Engineer: The target is glutaredoxin from Gammaproteobacteria.

Target sequence: MAKIEIYTKHYCPHCKAAKHTLKRLGLTYREIEVSDNPTRLNEMKNRSQRRTVPQIFVGDHHVGGNDDLVASIRSGNFEQILERQGITHNAK

Starting nanobody: QLQLVESGGGLVQAGGSMRLSCAASGTSRIVLAGWHRQAPGKQRELVAKILFRRPAYDDSVKGRFTISRDNTKNTVYLQMNSLKVEDTAVYYCAAIGSYDLDEDYWGQGTQVTVSS

Folding the sequences together gives this model.
């Protein structure tokens, strides 16, 4: 069961940046592409109360977009979110 | 924003133990740190990493090596037990800091030699 989810669109630099950051930290995520999927787009809007991509979730916790992800890492909040949600990372 | 200095390497007999240290300095907090090793003629390989406080290990070292960190000293450790000749390599510390998530920082390496 995926614990990190990211809503994305085609041709989205902030989505690419967020995915890159998650990958560099060794975190597994599920990408939910919404460009041609009104159902998933509405899901994103309802869950996040936001209209833009990316939107990142750790379990049920809404992290926000790429700037919010970066800010949460810098503040130490992201560590607390991962701990609360029991997220692990891969050794490669 | 980060400088990494490894220490603790040297010569040890098979079955022995050794502890490597990676002291970090700079303005950035370590987010992800790892130990890699490179034996002569081989590709550099990841041995262990620690994301915040959560460790992960390559299968070849599970149960023998332990990665840990001391936030008060901004230092990451690799405790190596039950050493084997095949553990002989140069060990490198690597890290990602909180203020430059796109930058990898590397130490200069420390030699570990395991004799039979």
């Amino acid at each position: 069961m995926a614990k990190i989810e990211i809503y994305t669109k085609h041709y989205c630099p902030h989505c690419k940046a967020a995915k890159h950051t998650l990958k560099r930290l060794g975190l597994t995520y599920r990408e939910i592409e919404v460009s041609d999927n009104p159902t998933r787009l509405n899901e994103m809007k309802n869950r996040s109360q936001r209209r833009t991509v990316p939107q990142i979730f750790v379990g049920d916790h809404h992290v926000g977009g790429n700037d919010d992800l970066v800010a949460s890492i810098r503040s130490g909040n992201f560590e607390q979110i991962l701990e609360r949600q029991g997220i692990t990372h891969n050794a490669k | 924003q980060l400088q990494l200095v490894e220490s603790g390497g040297g010569l040890v007999q098979a079955g022995g133990s050794m502890r490597l240290s990676c002291a970090a300095s700079g303005t950035s907090r370590i987010v992800l740190a790892g130990w890699h090793r490179q034996a002569p003629g081989k590709q550099r390989e990841l041995v262990a990493k620690i994301l915040f406080r959560r460790p992960a290990y390559d299968d070849s070292v599970k149960g023998r090596f332990t990665i840990s960190r001391d936030n008060t000293k901004n230092t990451v450790y690799l405790q190596m037990n039950s050493l084997k000749v095949e553990d002989t390599a140069v060990y490198y510390c690597a890290a990602i800091g909180s203020y430059d998530l796109d930058e990898d920082y590397w130490g200069q390496g420390t030699q570990v030699t395991v004799s039979s």

Analyst: All structures and binding outcomes here are computed predictions, not experimental measurements.

Engineer: Numbering sequentially along each chain, what does Arg29Phe/Tyr99Phe/Leu101Ile do in the binder's CDR1 and CDR3?

Analyst: This variant is predicted to bind more weakly than the start. Arg29 hydrogen-bonds to the backbone of target Ile73 and Arg74, whereas Phe29 only rests against Arg74. Phe99 adds a backbone bond to that arginine as binder Ser98 loses one, and Ile101 shifts from target Val70 and Ile73 toward Thr21 and Arg24. No single substitution can be blamed.

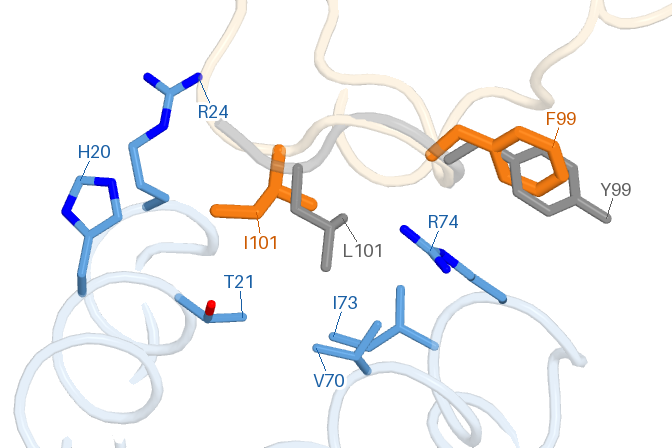
Leu101Ile and Tyr99Phe, with old side chains in gray, new ones in orange, and target residues including Thr21, Arg24, Val70, Ile73 and Arg74 in blue. In every panel, a dashed line is a polar contact in that particular model; some don't hold up in repeat predictions, and the text doesn't count them.

Engineer: What about Leu32Arg in CDR1?

Analyst: Predicted binding is weaker, so the start remains the best design so far. Arg32 keeps the contact with target Leu25 and adds a hydrogen bond to the backbone of target Arg24. However, binder Leu46, Lys49 and Ser98 each lose a contact, which may outweigh the gain.

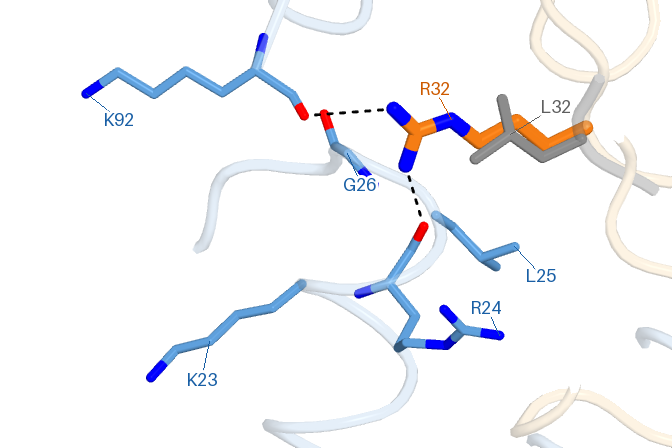
Leu32Arg beside target Arg24, Leu25 and Lys92.

Engineer: And Asp102Gly in CDR3?

Analyst: Predicted binding is about the same, and the start stays. Asp102 only grazes target His20 and Arg24, and glycine just brushes Arg24, so the acidic side chain seems to contribute little.

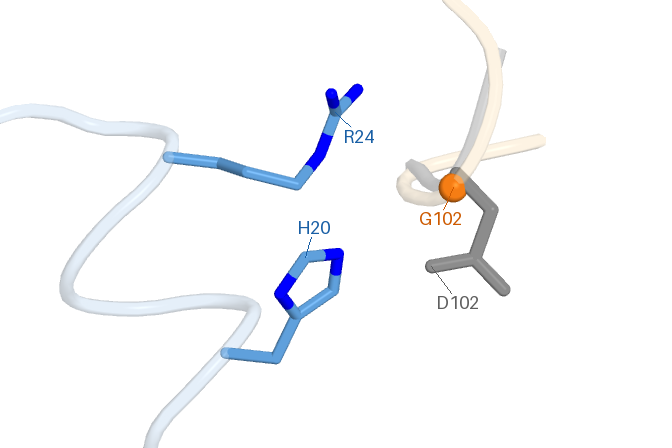
Asp102Gly near target His20 and Arg24.

Engineer: How does Leu32Gln/Phe52Trp/Ser98Lys fare, spanning all three CDRs?

Analyst: It is predicted to bind much like the start and is not kept. Gln32 bonds to the backbone of target Arg24, Trp52 reaches target Ile73 but leaves Leu82, and Lys98 lies against target Arg74. Meanwhile binder Arg29 and Leu51 lose their hydrogen bonds to the target, so gains and losses may cancel.

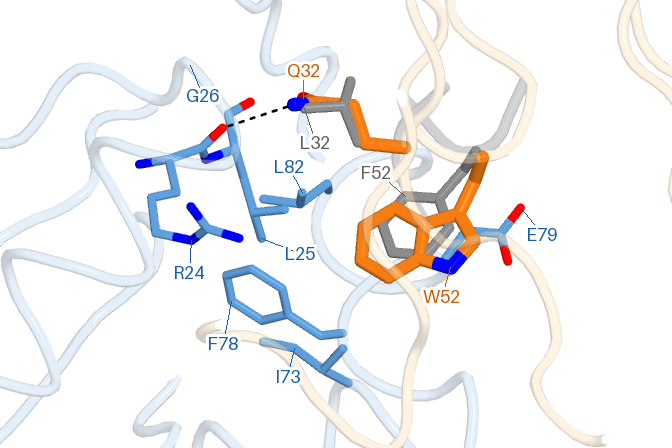
Phe52Trp and Leu32Gln with target Arg24, Leu25, Ile73, Phe78, Glu79 and Leu82.

Engineer: What happens with Tyr99Gln in CDR3?

Analyst: The predicted strength hardly moves, so tyrosine stays. Its ring rests on target Arg74, which glutamine scarcely reaches, and binder Ser98 loses its backbone bond to that residue. The ring contact appears dispensable.

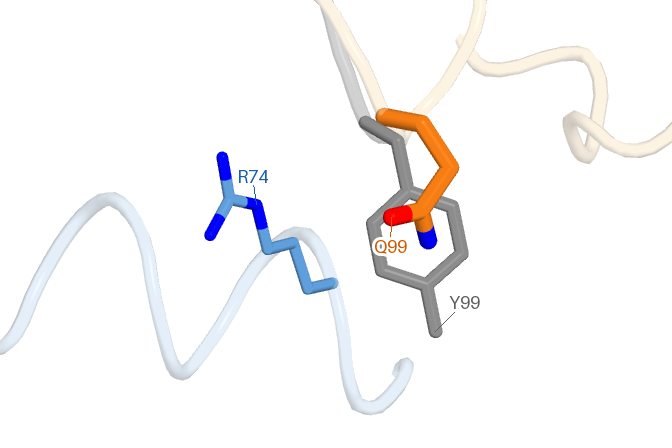
Tyr99Gln beside target Arg74.

Engineer: And Arg29Thr/Arg54Met/Leu101Gln, again one in each CDR?

Analyst: This variant is level with the start in predicted binding and is set aside. Thr29 has no lasting contact with the target. Met54 trades arginine's hydrogen bond to the backbone of target Ile87 for packing against Leu82 and His89. Gln101 keeps leucine's contacts and adds a bond to the backbone of target Val70. The individual effects cannot be separated.

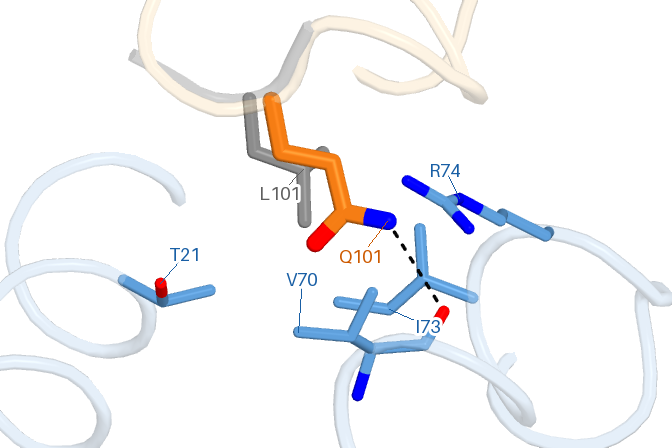
Leu101Gln among target Thr21, Val70, Ile73 and Arg74.

Engineer: What does Lys49Ser/Arg54Met/Asp102Gly do in CDR2 and CDR3?

Analyst: It is predicted to bind more tightly and becomes the best design so far. Lys49 stretches along target His89, Asn90 and Ala91 and bonds to the Asn90 backbone, while the short Ser49 hydrogen-bonds to His89. Met54 gives target Leu82 a nonpolar partner, and Gly102 remains peripheral. Asp102Gly was neutral alone, which points toward the CDR2 pair without isolating either member.

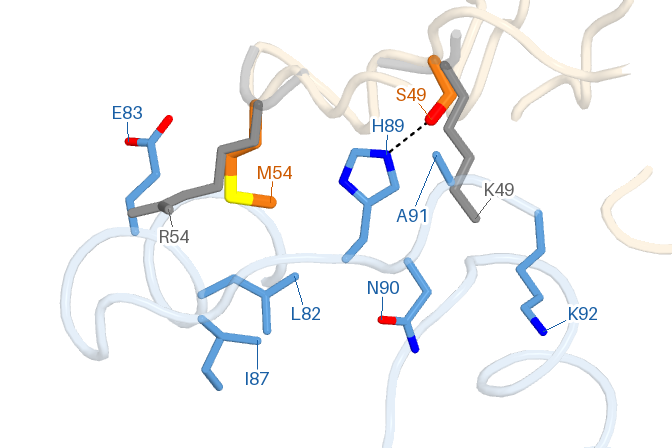
Arg54Met and Lys49Ser with target Leu82, Ile87, His89, Asn90 and Ala91.

Engineer: What does Leu32Arg do on this new background?

Analyst: Here the prediction is tighter binding, and Arg32 is carried forward. It retains leucine's contact with target Leu25 and hydrogen-bonds to the backbones of both Arg24 and Asn90, bridging two separate stretches of the target. The Asn90 bond was absent when Lys49 held that backbone. Replacing the lysine plausibly frees the site and removes a nearby positive charge, which would explain why the same substitution has opposite effects.

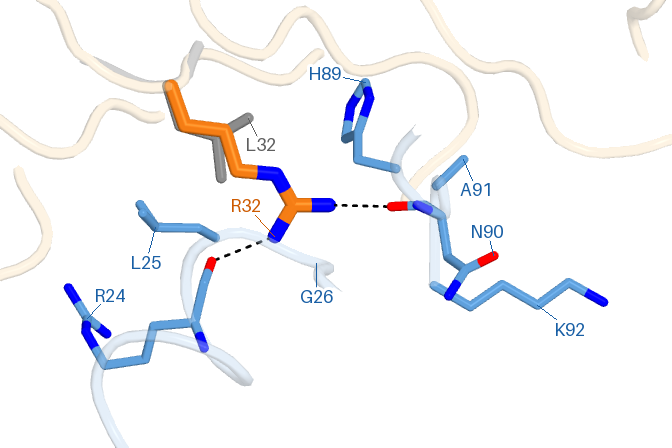
Leu32Arg with target Arg24, Leu25, His89 and Asn90.

Engineer: And going back to aspartate, with Gly102Asp?

Analyst: No real change in binding is predicted, so Gly102 stays. Aspartate again only skims target His20 and Arg24, consistent with a position at the edge of the interface.

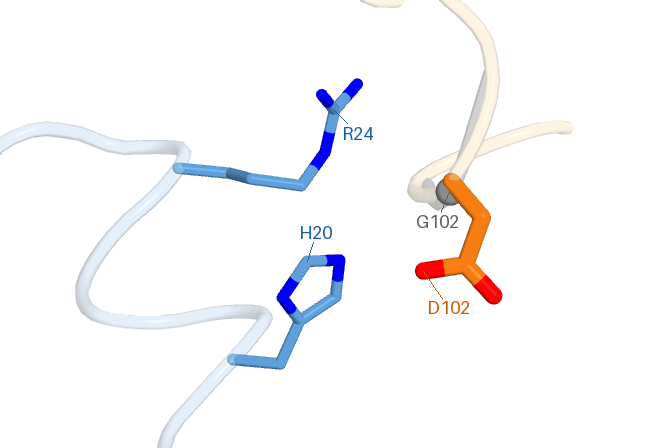
Gly102Asp near target His20 and Arg24.

Engineer: How about Leu51Val in CDR2?

Analyst: Weaker binding is predicted, and leucine is retained. Leu51 nestles against target Leu25, Leu27 and His89, but the shorter valine misses Leu27. The bonds from binder Arg32 to target Asn90 and from binder Ser49 to target His89 also disappear, suggesting that leucine helps seat its polar neighbours.

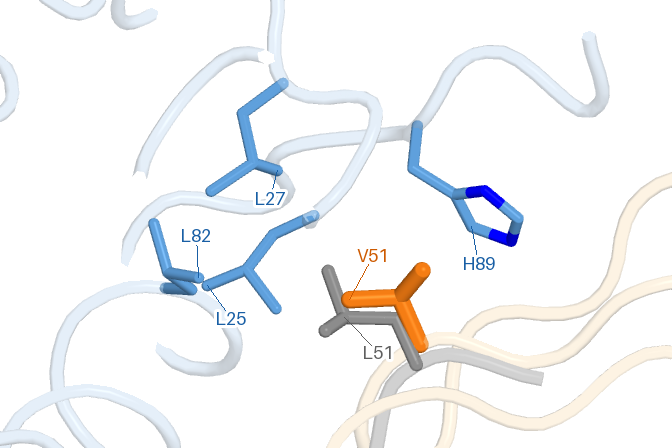
Leu51Val among target Leu25, Leu27, Leu82 and His89.

Engineer: What comes of Ala56Ser, also in CDR2?

Analyst: It is predicted to bind more weakly and is dropped. Serine keeps alanine's packing against target His89 and Ala91 and even adds hydrogen bonds to their backbones, so the contacts do not explain the result. One possibility is that stripping water from the hydroxyl costs more than those bonds return.

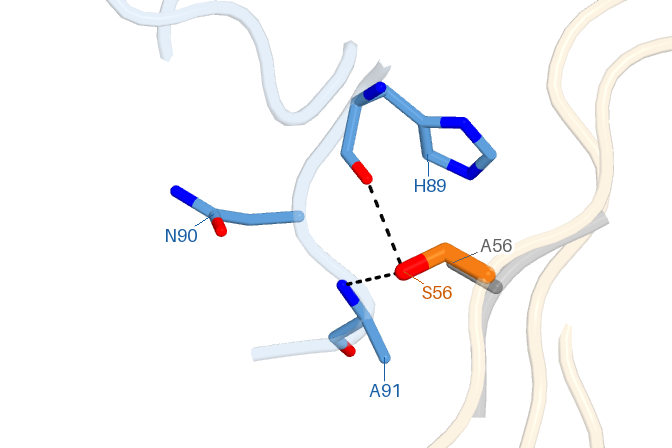
Ala56Ser beside target His89, Asn90 and Ala91.

Engineer: And Arg32Val in CDR1?

Analyst: That variant is predicted to bind far more weakly, so Arg32 stays. Valine still touches target Leu25, but its small nonpolar side chain cannot bond to the backbones of target Arg24 and Asn90. This supports the idea that arginine's bridge matters more than the Leu25 contact alone.

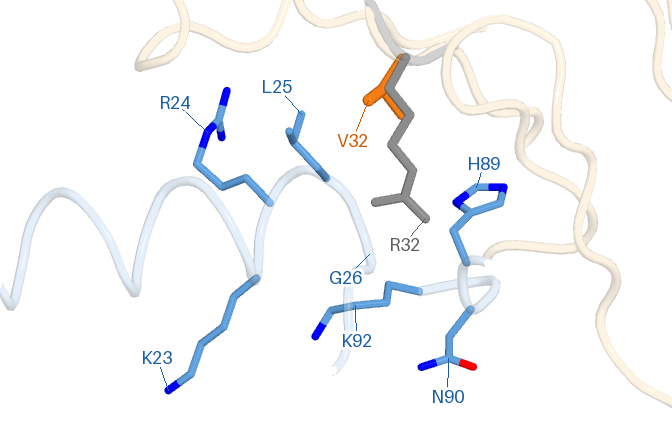
Arg32Val with target Arg24, Leu25 and Asn90.

Engineer: What does Ser98Val do in CDR3?

Analyst: It is predicted to bind more tightly, and Val98 joins the best design so far. Valine preserves serine's backbone bond and packing with target Arg74 and also reaches Ile73. Its methyl groups probably suit that hydrophobic helix residue better than a hydroxyl does. Elsewhere, binder Ser49 picks up target Ala91, while binder Tyr99 comes away from Arg74.

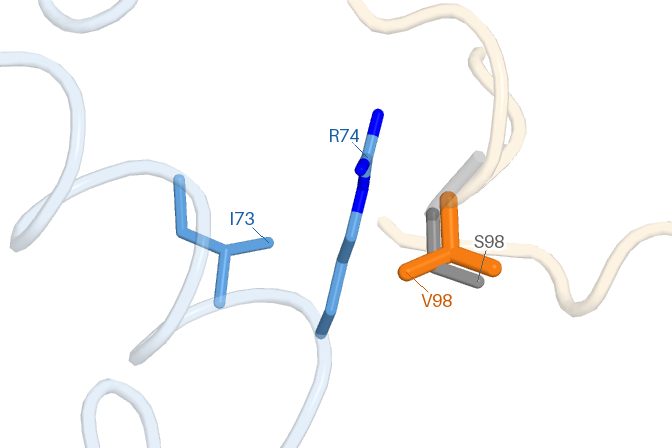
Ser98Val beside target Ile73 and Arg74.

Engineer: How does Phe52Leu in CDR2 fare?

Analyst: Predicted binding is much weaker, and phenylalanine stays. Its ring spans target Phe78, Glu79 and Leu82, whereas leucine touches only Glu79. Being nonpolar is apparently not enough, and covering this helix surface seems to take a broad ring.

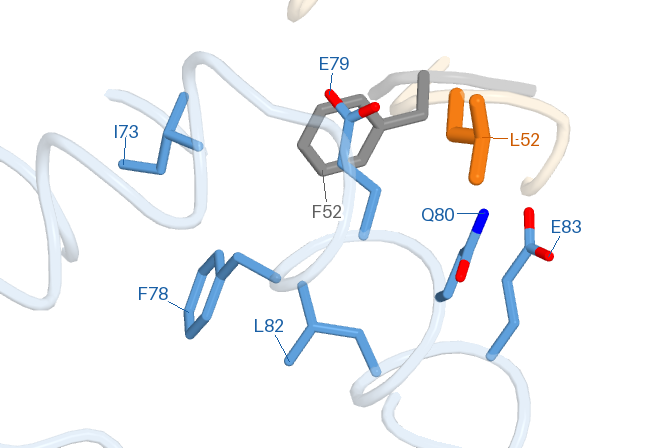
Phe52Leu facing target Phe78, Glu79 and Leu82.

Engineer: And Phe52Tyr at the same position?

Analyst: The two rings are predicted to bind about equally, so Phe52 remains. Tyrosine holds on to target Phe78 and Glu79 and bonds to the Ile73 backbone, but it gives up Leu82, and binder Val98 loses Ile73. Keeping an aromatic ring against target Phe78 may be what separates it from leucine.

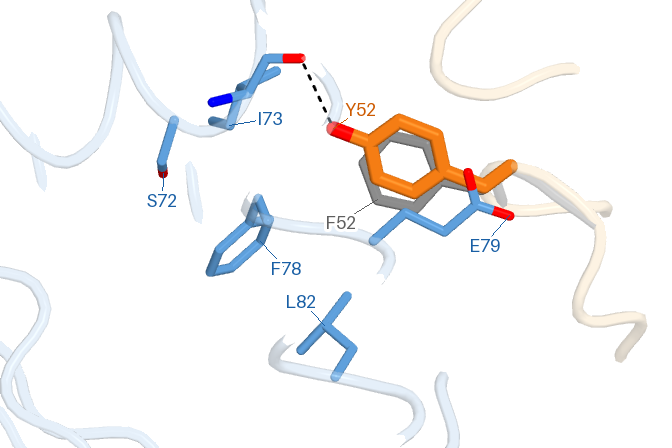
Phe52Tyr with target Ile73, Phe78, Glu79 and Leu82.

Engineer: What about Ile96Val in CDR3?

Analyst: The variant is expected to bind more weakly and is not kept. Both side chains lie against target Arg24 and no contact is lost, so there is no clear explanation. With one carbon fewer, valine may simply cover the arginine less snugly.

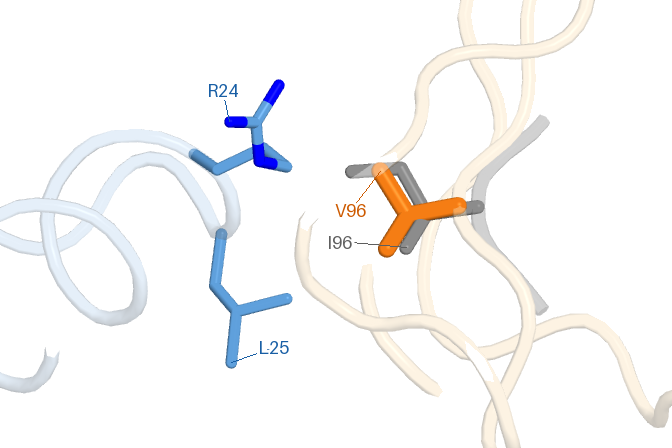
Ile96Val beside target Arg24 and Leu25.

Engineer: And Leu51Ile in CDR2?

Analyst: It is predicted to bind far more weakly, so Leu51 stays. Isoleucine meets the same target residues, Leu25, Leu27 and His89, though binder Ser49 slips off target Ala91 and binder Val98 off target Ile73. Those changes hardly account for so large a drop. Isoleucine and valine both branch next to the backbone, and that shape may fit poorly here.

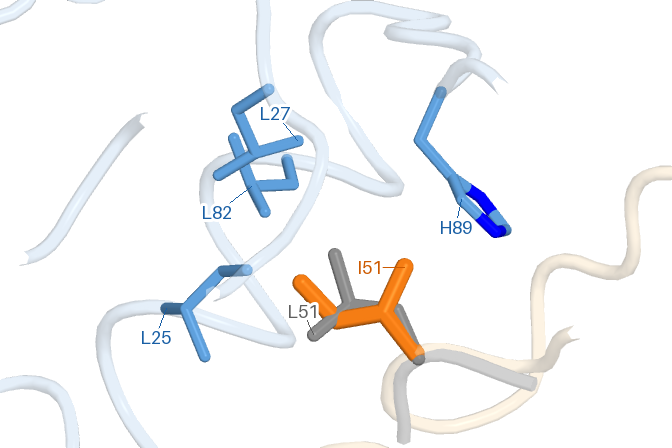
Leu51Ile among target Leu25, Leu27, Leu82 and His89.

Engineer: Which design is best overall?

Analyst: The one carrying Leu32Arg/Lys49Ser/Arg54Met/Ser98Val/Asp102Gly. It is predicted to bind far more tightly than the start, and its interface is modelled with confidence.

Final sequence: QLQLVESGGGLVQAGGSMRLSCAASGTSRIVRAGWHRQAPGKQRELVASILFRMPAYDDSVKGRFTISRDNTKNTVYLQMNSLKVEDTAVYYCAAIGVYDLGEDYWGQGTQVTVSS

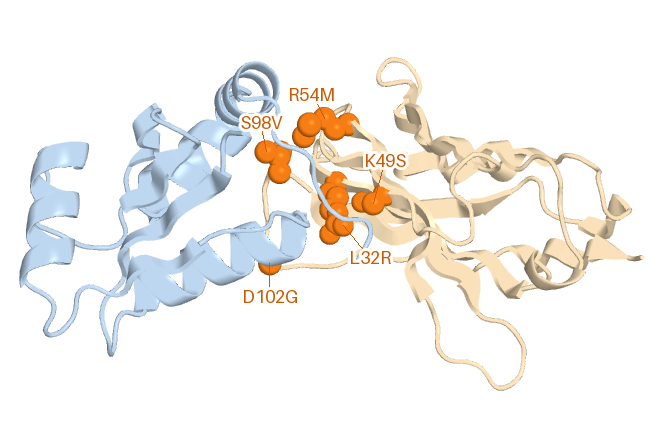
The whole final complex, with the target in pale blue, the binder in pale orange and the side chains that differ from the start as orange spheres.

Engineer: So what does this target want from a binder?

Analyst: The predictions favor closely fitted nonpolar side chains around a polar bridge. They prefer leucine at binder position 51, against target Leu25, Leu27 and His89, and phenylalanine or tyrosine at 52, against target Phe78. Isoleucine at 96 suits target Arg24, which also forms a salt bridge with binder Asp104, a position left untested. Valine at 98 suits target Ile73, and alanine at 56 suits target His89 through Ala91.

The bridge is binder Arg32, linking the backbones of target Arg24 and Asn90. It is favored alongside Ser49 and Met54, but not in the starting design. Binder position 102 accepts glycine or aspartate, and 99 tolerated glutamine in the starting design.

The predictions argue against valine or isoleucine at 51, leucine at 52, serine at 56, and valine at 32 or 96. They also caution that an extra hydrogen bond need not mean tighter binding, and that a substitution's effect can reverse once its neighbours change.